# Mutating a helical minibinder against a nuclear transport factor 2 family protein

## The starting interface

The target is a nuclear transport factor 2 family protein from Pseudomonadota, possibly one domain of a longer chain, and the binder has 64 residues. Every structure and outcome here comes from prediction, with no affinity measured.

Target sequence: MTNFLSRWHKSIEDKIVDSTMMVDEVEFCSPLVYKPIIGVEMVTKYLIAANDVLNNPNFRYISEFTDQNKACLVFETKLDDIEVTGIDLIEWNDEEKMVKLSVFIRPFSALTKVGEHMSMKLNAMS

Starting design: NRDLIHLTYEEVEELIAEGKAKGLSAAQMVALEFHADQYLELKDAGASDDKLRVLAEAIRRILQ

Backbone model:
């Protein structure tokens, strides 16, 4: 397992968003909006909210596929008794810092529920 | 306030630009851009006025 992925799994386990793991110009592609979020400050705030919503006690990674500086991590969680399945598609550089994260979620009802919780959480943080 | 319930694409972009001009914090800008983007996505998908209202009201609250 690479140094980046070890740090990533540790951060998920500890329920922490560590901005030092990201480049300044990091890109995040949310499954809920068309426009990517660019920049470590905004991505950190978004991921804190997403972590609060998705990284609850039911959260677990069920599969991991790695190729060089890229990983596809399949996760499961629950939200309001709705089963959520998703993918974290992560890319990092040779300095072990994340340059891009894309998240995909199914089914449609799960994505809708996540969107409702994200809206509430981001509004509360703002 | 009724303007924020039924927004055109151009009006949404103007509201984002207003947030940037006001120097909103990173947390405020993330929330603003999320709700603005969600509004446009759901509007294009034909979402109900009730769903669009929630998003438009969040945009207005952030920009206060």
């Amino acid at each position: 397992m690479t140094n980046f992925l070890s740090r990533w799994h540790k951060s998920i386990e500890d329920k922490i968003v560590d901005s030092t793991m990201m480049v300044d110009e990091v890109e995040f592609c949310s499954p809920l909006v068309y426009k990517p979020i660019i920049g470590v400050e905004m991505v950190t705030k978004y991921l804190i909210a997403a972590n609060d919503v998705l990284n609850n006690p039911n959260f677990r990674y069920i599969s991991e596929f790695t190729d060089q500086n890229k990983a596809c991590l399949v996760f499961e969680t629950k939200l309001d008794d709705i089963e959520v399945t998703g993918i974290d598609l992560i890319e990092w550089n040779d300095e072990e810092k994340m340059v891009k994260l894309s998240v995909f979620i199914r089914p449609f009802s799960a994505l809708t529920k996540v969107g409702e919780h994200m809206s509430m959480k981001l509004n509360a943080m703002s | 306030n009724r303007d924020l319930i039924h927004l055109t694409y151009e009006e949404v972009e103007e509201l984002i630009a207003e947030g940037k001009a006001k120097g909103l914090s990173a947390a405020q800008m993330v929330a603003l851009e999320f709700h603005a983007d969600q509004y446009l996505e759901l509007k294009d998908a034909g979402a109900s006025d009730d769903k669009l209202r929630v998003l438009a009201e969040a945009i207005r609250r952030i920009l206060q």

Target residues are always labelled as such, and all others belong to the binder. The binder docks through its second helix. At one end, A26 and A27 lie against target E41 and K45. In the middle, M29, V30, A31 and F34 cover a largely hydrophobic patch that includes target M42, Y46 and L122, while H35 hydrogen bonds to target S119. Further along, D37 and Q38 bond to the backbone of a target loop running from L32 to K35.

Each mutant is made from the best design so far and compared with it.

## The target loop and the beginning of helix 2

The first mutant is D37->K/E41->Q/L55->Q. D37 packs on target V33 and bonds to the backbone of target Y34 and K35, E41 grazes target Y34, and L55, in helix 3, grazes target S119. The mutant ranks far worse, with no reliable docking. Lysine cannot accept hydrogen bonds from backbone NH groups as aspartate can, which makes it a plausible cause, though the three mutations are not separated.

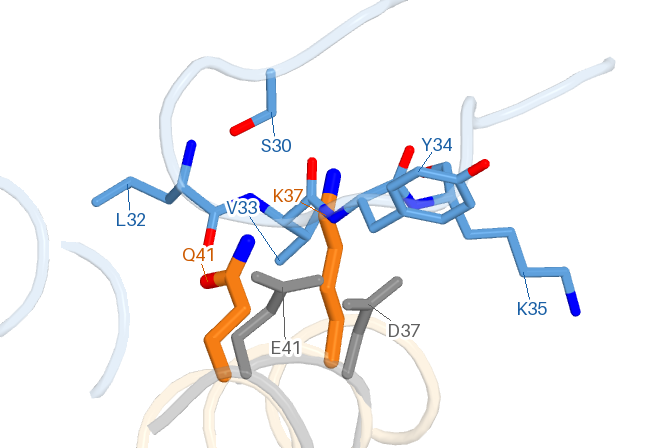
D37->K and E41->Q overlaid on the earlier pose near target V33, Y34 and K35, with old side chains gray, new ones orange and target residues blue. Here and below, any dashes link polar atoms that lie close in one sampled model; some don't hold up in repeat predictions, and the text doesn't count them.

A26->W puts a large aromatic ring where alanine rests on target E41. Predicted affinity is far lower, and the binder has no dependable placement. The helix probably lies too close to the target here to admit an indole.

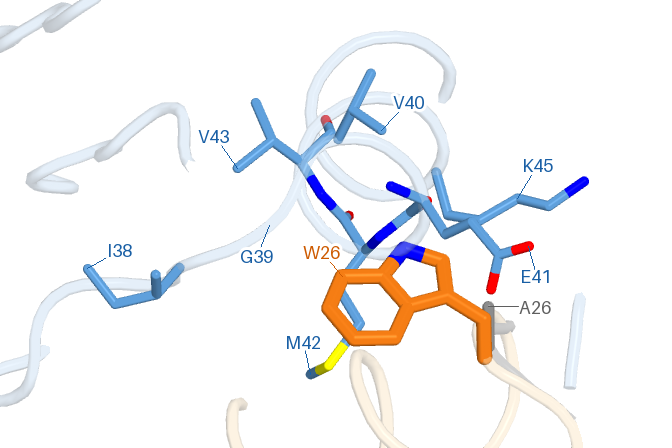
A26->W overlaid on the earlier pose near target E41, M42 and K45.

A26->K offers the same neighbor, target E41, a positive charge. Computed binding drops sharply, again without a convincing complex. A salt bridge looks possible on paper, but lysine is long and target K45 is also close, so crowding or repulsion may outweigh it.

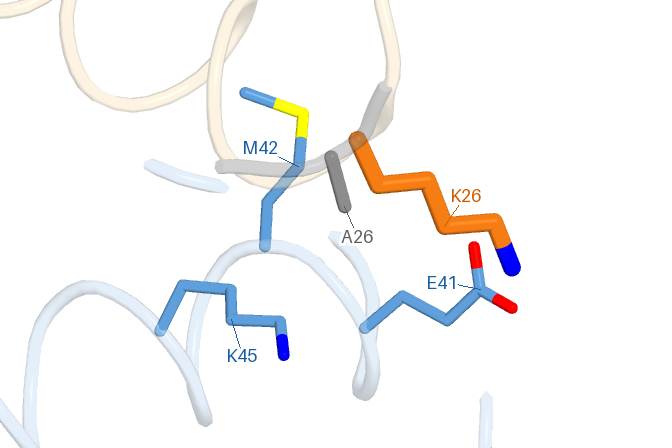
A26->K overlaid on the earlier pose beside target E41, M42 and K45.

E33->V replaces a glutamate that only brushes target K35 and M42. This mutant ranks better and becomes the best design so far. The valine lightly touches target V33 and M42, and A26 now also packs on target M42. An uncharged side chain may suit this hydrophobic rim, though its own contacts are too light to explain much.

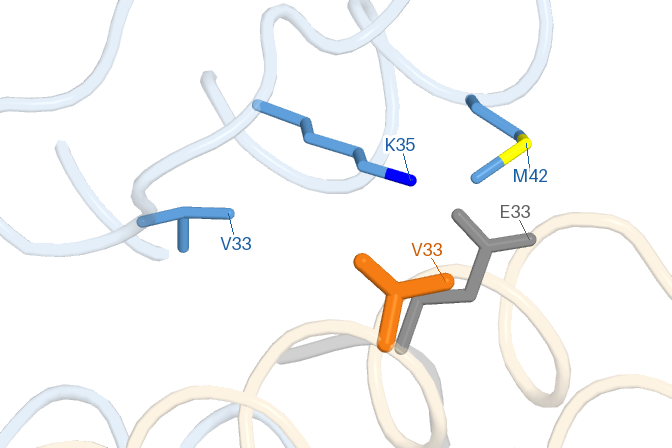
E33->V with target V33, K35 and M42.

A27->V/Q28->M/H35->T changes three contacts. A27 packs on target K45, Q28 on target S126, and H35 bonds to target S119 while lying against target N123. The result ranks far worse and yields no trustworthy pose. Threonine may be too short to stand in for histidine, and two new β-branched residues could weaken the helix, but the blame cannot be assigned.

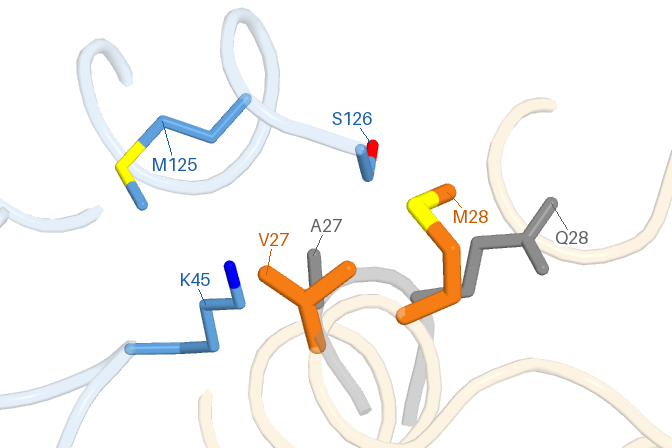
A27->V and Q28->M overlaid on the earlier pose near target K45, M125 and S126.

In R2->P/A26->S, the arginine sits in a loop with no lasting target contact, and the alanine packs on target E41 and M42. Predicted affinity is higher, and both mutations are carried forward. S26 hydrogen bonds to target E41 and packs on it and target K45, while P2 stays off the interface and F34 loses its contact with target V33. Serine plausibly adds a polar group while staying small enough for a spot that rejects tryptophan and lysine, although the proline may also contribute.

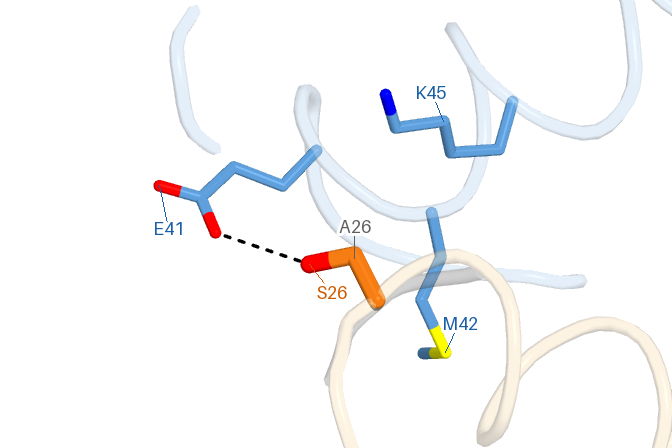
A26->S with target E41, M42 and K45.

## The far end of helix 2, helix 3 and the central patch

D37->G/A58->N removes the aspartate that packs on target V33 and Y34 and bonds to the latter's backbone. It also enlarges a helix 3 alanine that just reaches target N123. Computed binding falls steeply, and no clear docking emerges. Glycine gives up the side-chain grip on the loop and makes a helix more flexible, either of which could matter, but neither mutation is tested alone.

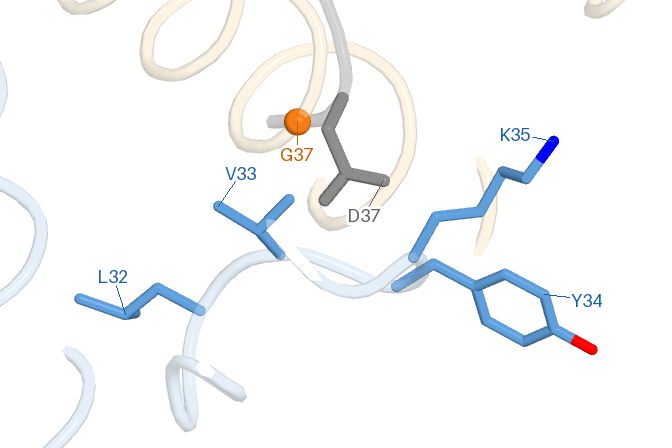
D37->G overlaid on the earlier pose beside target L32 to K35.

V33->E/D37->G/Q38->Y removes that aspartate in different company. V33 only skims target V33, and Q38 packs on target L32 and bonds to its backbone. The ranking is about the same, so the best design so far stays. Y38 packs on target L32 and G115, E33 packs on target M42, and G37 hardly reaches target V33, which gains contacts from F34 and E41. The added packing may make up for the lost hydrogen bonds, so D37 is not indispensable in every setting.

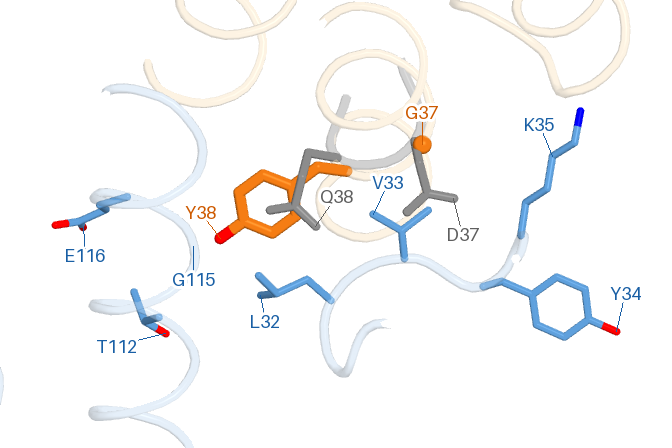
Q38->Y and D37->G with target L32 to K35 and G115.

R60->F swaps a helix 3 arginine that has no steady contact with the target. It ranks far worse, with no reliable complex. Interface contacts do not explain this, and an effect on the binder's own fold is only a guess.

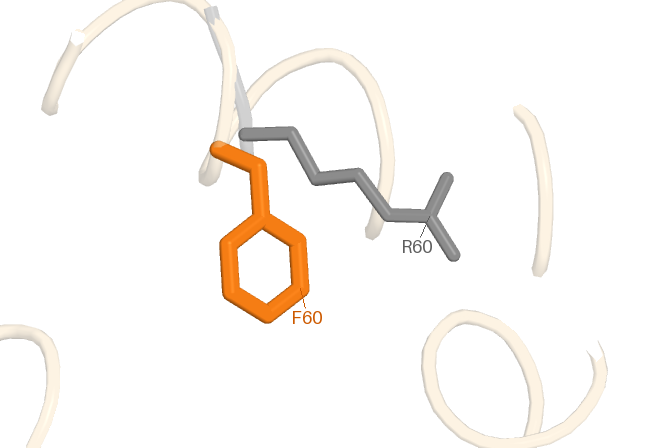
R60->F overlaid on the earlier pose, with no target residue close enough to draw.

A27->R/V30->M/F34->R reaches into the center. A27 lies on target K45, V30 on target M42 and Y46, and F34 among target L32, Y46, G115, M118, S119 and L122. Predicted affinity is much lower, and the docking becomes uncertain. One arginine would put charge into a hydrophobic pocket and the other would face a lysine, so either could be responsible, as could the longer methionine.

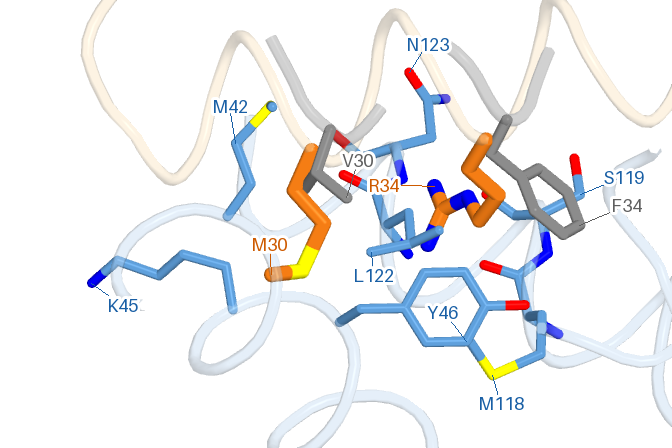
F34->R and V30->M overlaid on the earlier pose near target M42, Y46, M118 and L122.

E41->Q/L55->Q/A58->N combines mutations seen earlier, this time with D37 intact. E41 now bonds to the backbone of target Y34, while L55 and A58 make glancing contact with target S119 and N123 respectively. Computed binding goes up, and all three join the best design so far.

Q41 bonds to the backbone of target L32 and packs on target Y34, N58 bonds to target N123, and Q55 has no steady contact. H35 shifts its bond from target S119 to target N123, D37 regains the backbone of target K35, and F34 trades target M118 for target V33. Amides can both donate and accept hydrogen bonds, which probably suits these polar edges, though no single mutation can take the credit. The result also points to position 37 as the likely trouble in the two earlier mutants that carried these changes.

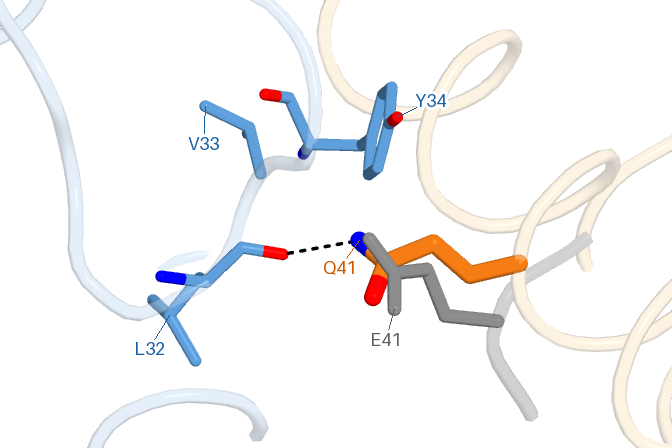
E41->Q with target L32, V33 and Y34.

Q38->L replaces the glutamine bonded to the backbone of target L32 with a hydrocarbon side chain. This one ranks worse. Leucine only grazes target L32 and V33, even though F34 picks up target M118 and H35 picks up target S119. It seems to lose the hydrogen bond without supplying the packing that tyrosine did.

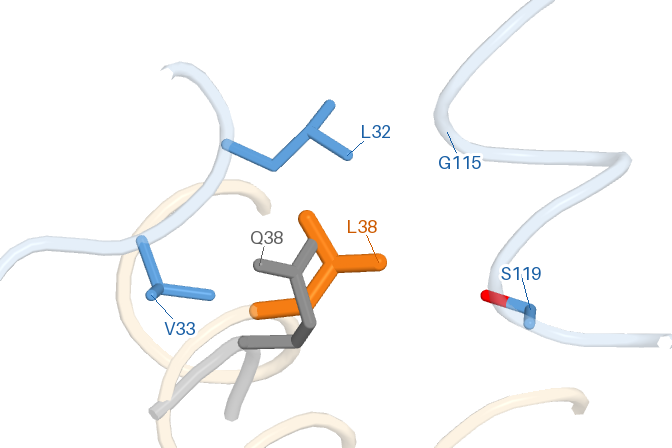
Q38->L with target L32, V33, G115 and S119.

## Around target L122 and N123, and the binder's N-terminus

A31->N/F34->H/R61->T alters an alanine resting on target L122, the phenylalanine set among target L32, V33, Y46, S119 and L122, and an arginine bonded to target N123. Computed binding goes far down, leaving no dependable pose. Asparagine and histidine bring polar atoms onto a greasy surface, and threonine probably cannot reach as far as arginine. All three may cost something.

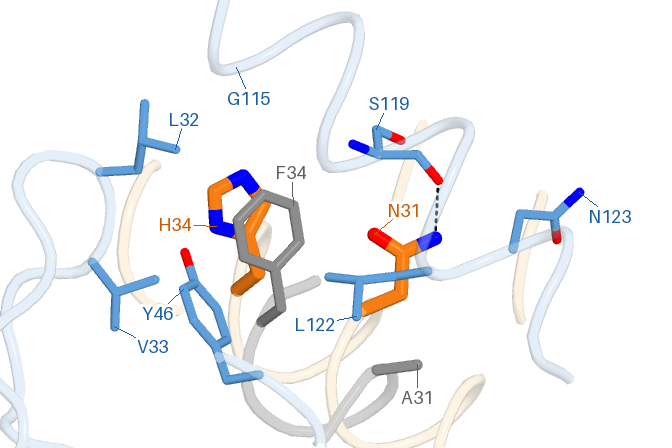
F34->H and A31->N with target V33, Y46, S119 and L122.

A31->M/F34->L/R61->V puts hydrophobic residues at the same positions, changing the packing around target L122 and removing the arginine that bonds to target N123. It too ranks far worse and lacks a convincing placement. Hydrophobicity alone appears insufficient: leucine lacks the broad, flat ring, methionine may crowd the alanine's space, and valine has no polar group.

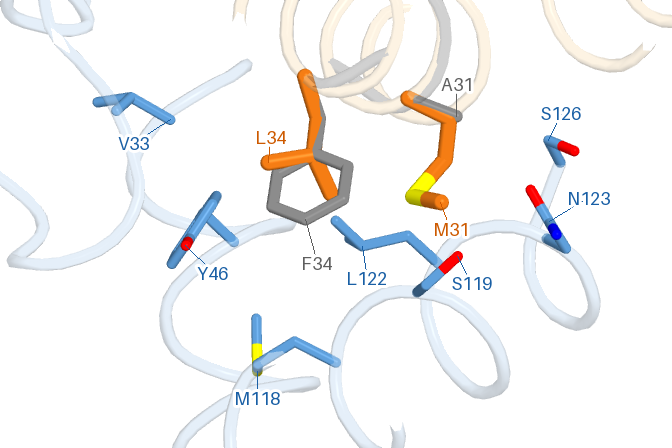
F34->L and A31->M overlaid on the earlier pose near target Y46, M118 and L122.

P2->K changes the loop proline, which makes no lasting contact with the target. Predicted affinity is essentially unchanged, and the proline is kept. Lysine also stays clear of the interface. This tolerance suggests that the earlier gain from R2->P/A26->S owes more to the serine.

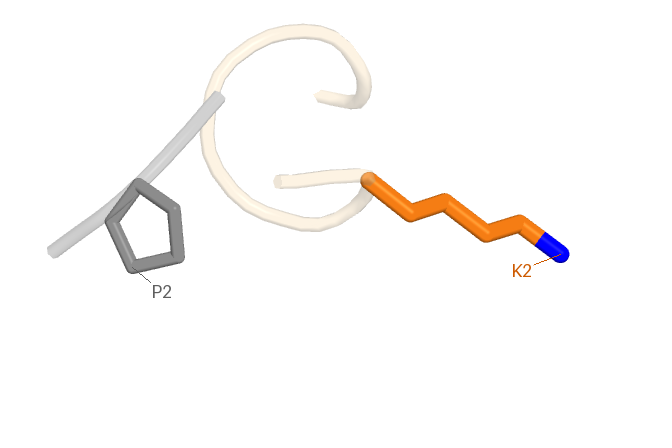
P2->K with the old binder laid onto the new pose and no target residue close enough to draw.

A27->H/N58->G enlarges the alanine against target K45 and removes the amide bonded to target N123. The mutant ranks far worse. Histidine still packs on target K45, but glycine scarcely reaches target N123 and the binder shifts. V30 loses target M42, Q41 loses target Y34, and D37 loses its bond to target K35. Extra bulk at one end and a missing tether on helix 3 could each displace the binder.

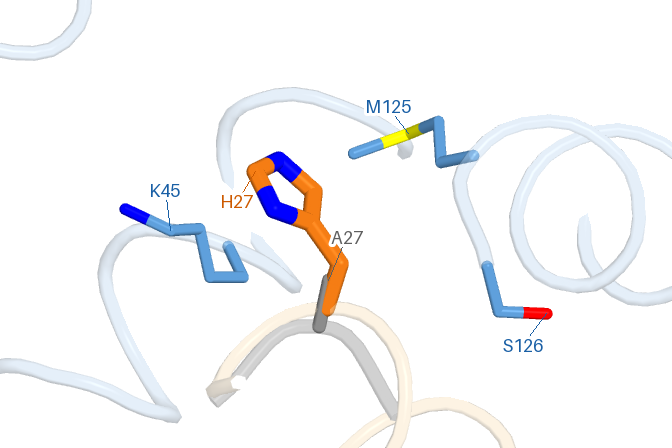
A27->H with target K45, M125 and S126.

## The loop contact and the phenylalanine pocket

D37->Q lengthens and neutralizes the residue that packs on target V33 and Y34 and bonds to the backbone of target Y34 and K35. Predicted affinity falls a long way, with no reliable docking. This single mutation shows that being polar is not enough here. A short carboxylate probably fits the loop backbone in a way the longer glutamine and lysine cannot.

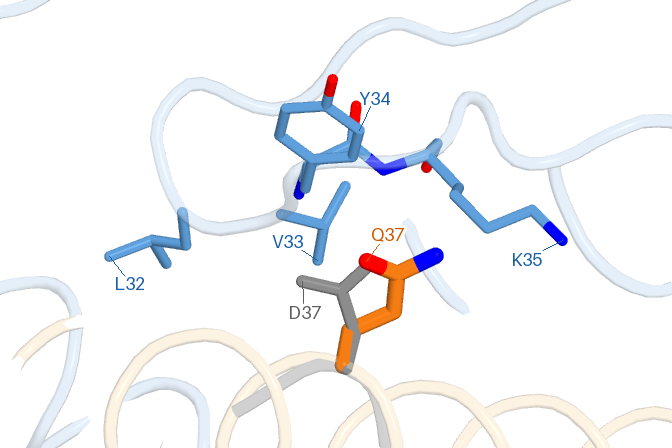
D37->Q overlaid on the earlier pose beside target L32 to K35.

A31->S/F34->A adds a hydroxyl beside target L122 and trims away the ring that spans target L32, V33, Y46, S119 and L122. Computed binding is far lower, and no clear complex forms. An emptied pocket is the likelier cause, though the serine is not tested separately.

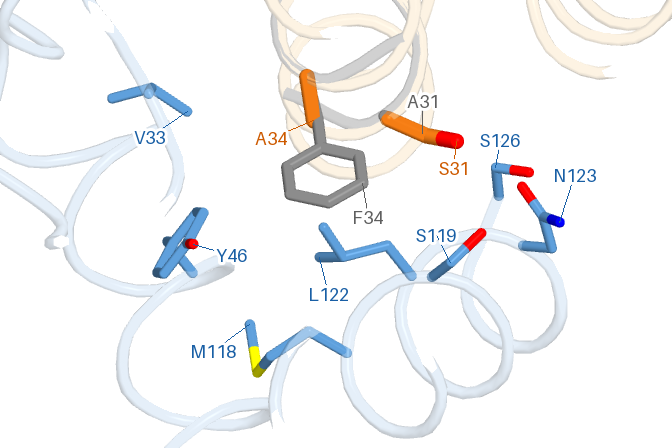
F34->A and A31->S overlaid on the earlier pose near target Y46, M118 and L122.

S26->A/F34->L restores alanine where serine packs on target E41 and K45, and puts leucine in the phenylalanine's pocket. This ranks far worse, without a trustworthy pose. Earlier designs dock with A26, so the leucine is the main suspect, even with A31 and R61 intact.

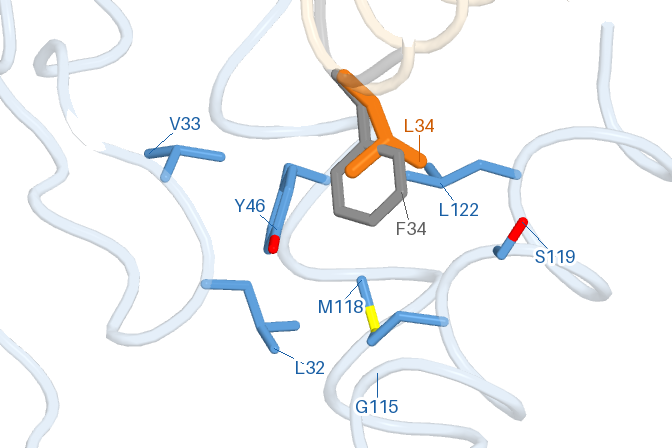
F34->L overlaid on the earlier pose among target L32, V33, Y46 and L122.

## The resulting design and its interface

The overall best carries R2->P/A26->S/E33->V/E41->Q/L55->Q/A58->N. It ranks far better than the starting design, and its interface is predicted with confidence.

Final design: NPDLIHLTYEEVEELIAEGKAKGLSSAQMVALVFHADQYLQLKDAGASDDKLRVQAENIRRILQ

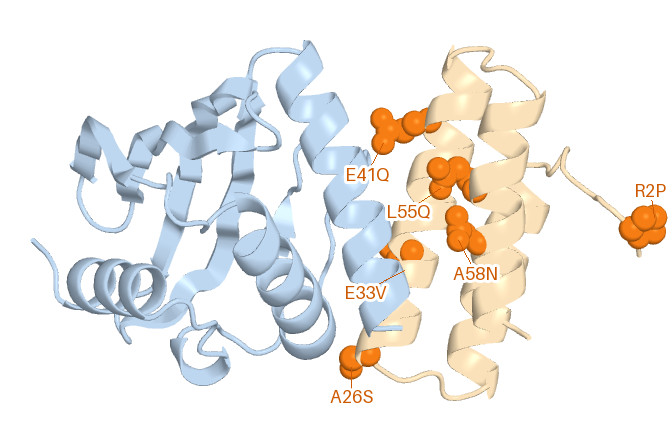
The whole final complex, with the target pale blue, the binder pale orange and side chains that differ from the start as orange spheres.

The predictions favor a helix with a hydrophobic center, where M29, V30, A31 and F34 cover target M42, Y46 and L122. Phenylalanine at 34 looks central, since every mutant replacing it ranks far worse, although each also carries other mutations. Near target E41 and K45, small residues are favored: serine or alanine at 26 and, on less direct evidence, alanine at 27. Valine at 33 is modestly preferred on the rim.

At the edges, the predictions favor hydrogen bonding partners of the right length. D37, Q38 and Q41 hold the target loop's backbone, while H35, N58 and R61 converge on target N123. Tyrosine at 38 with glycine at 37 and glutamate at 33 is a roughly equal alternative in the one setting tried.

The changes to avoid, by these predictions, are bulk at 26, longer side chains at 37, leucine at 38, and smaller or polar residues at 34. Positions off the interface also need care, since lysine is tolerated at 2 but phenylalanine at 60 is strongly disfavored.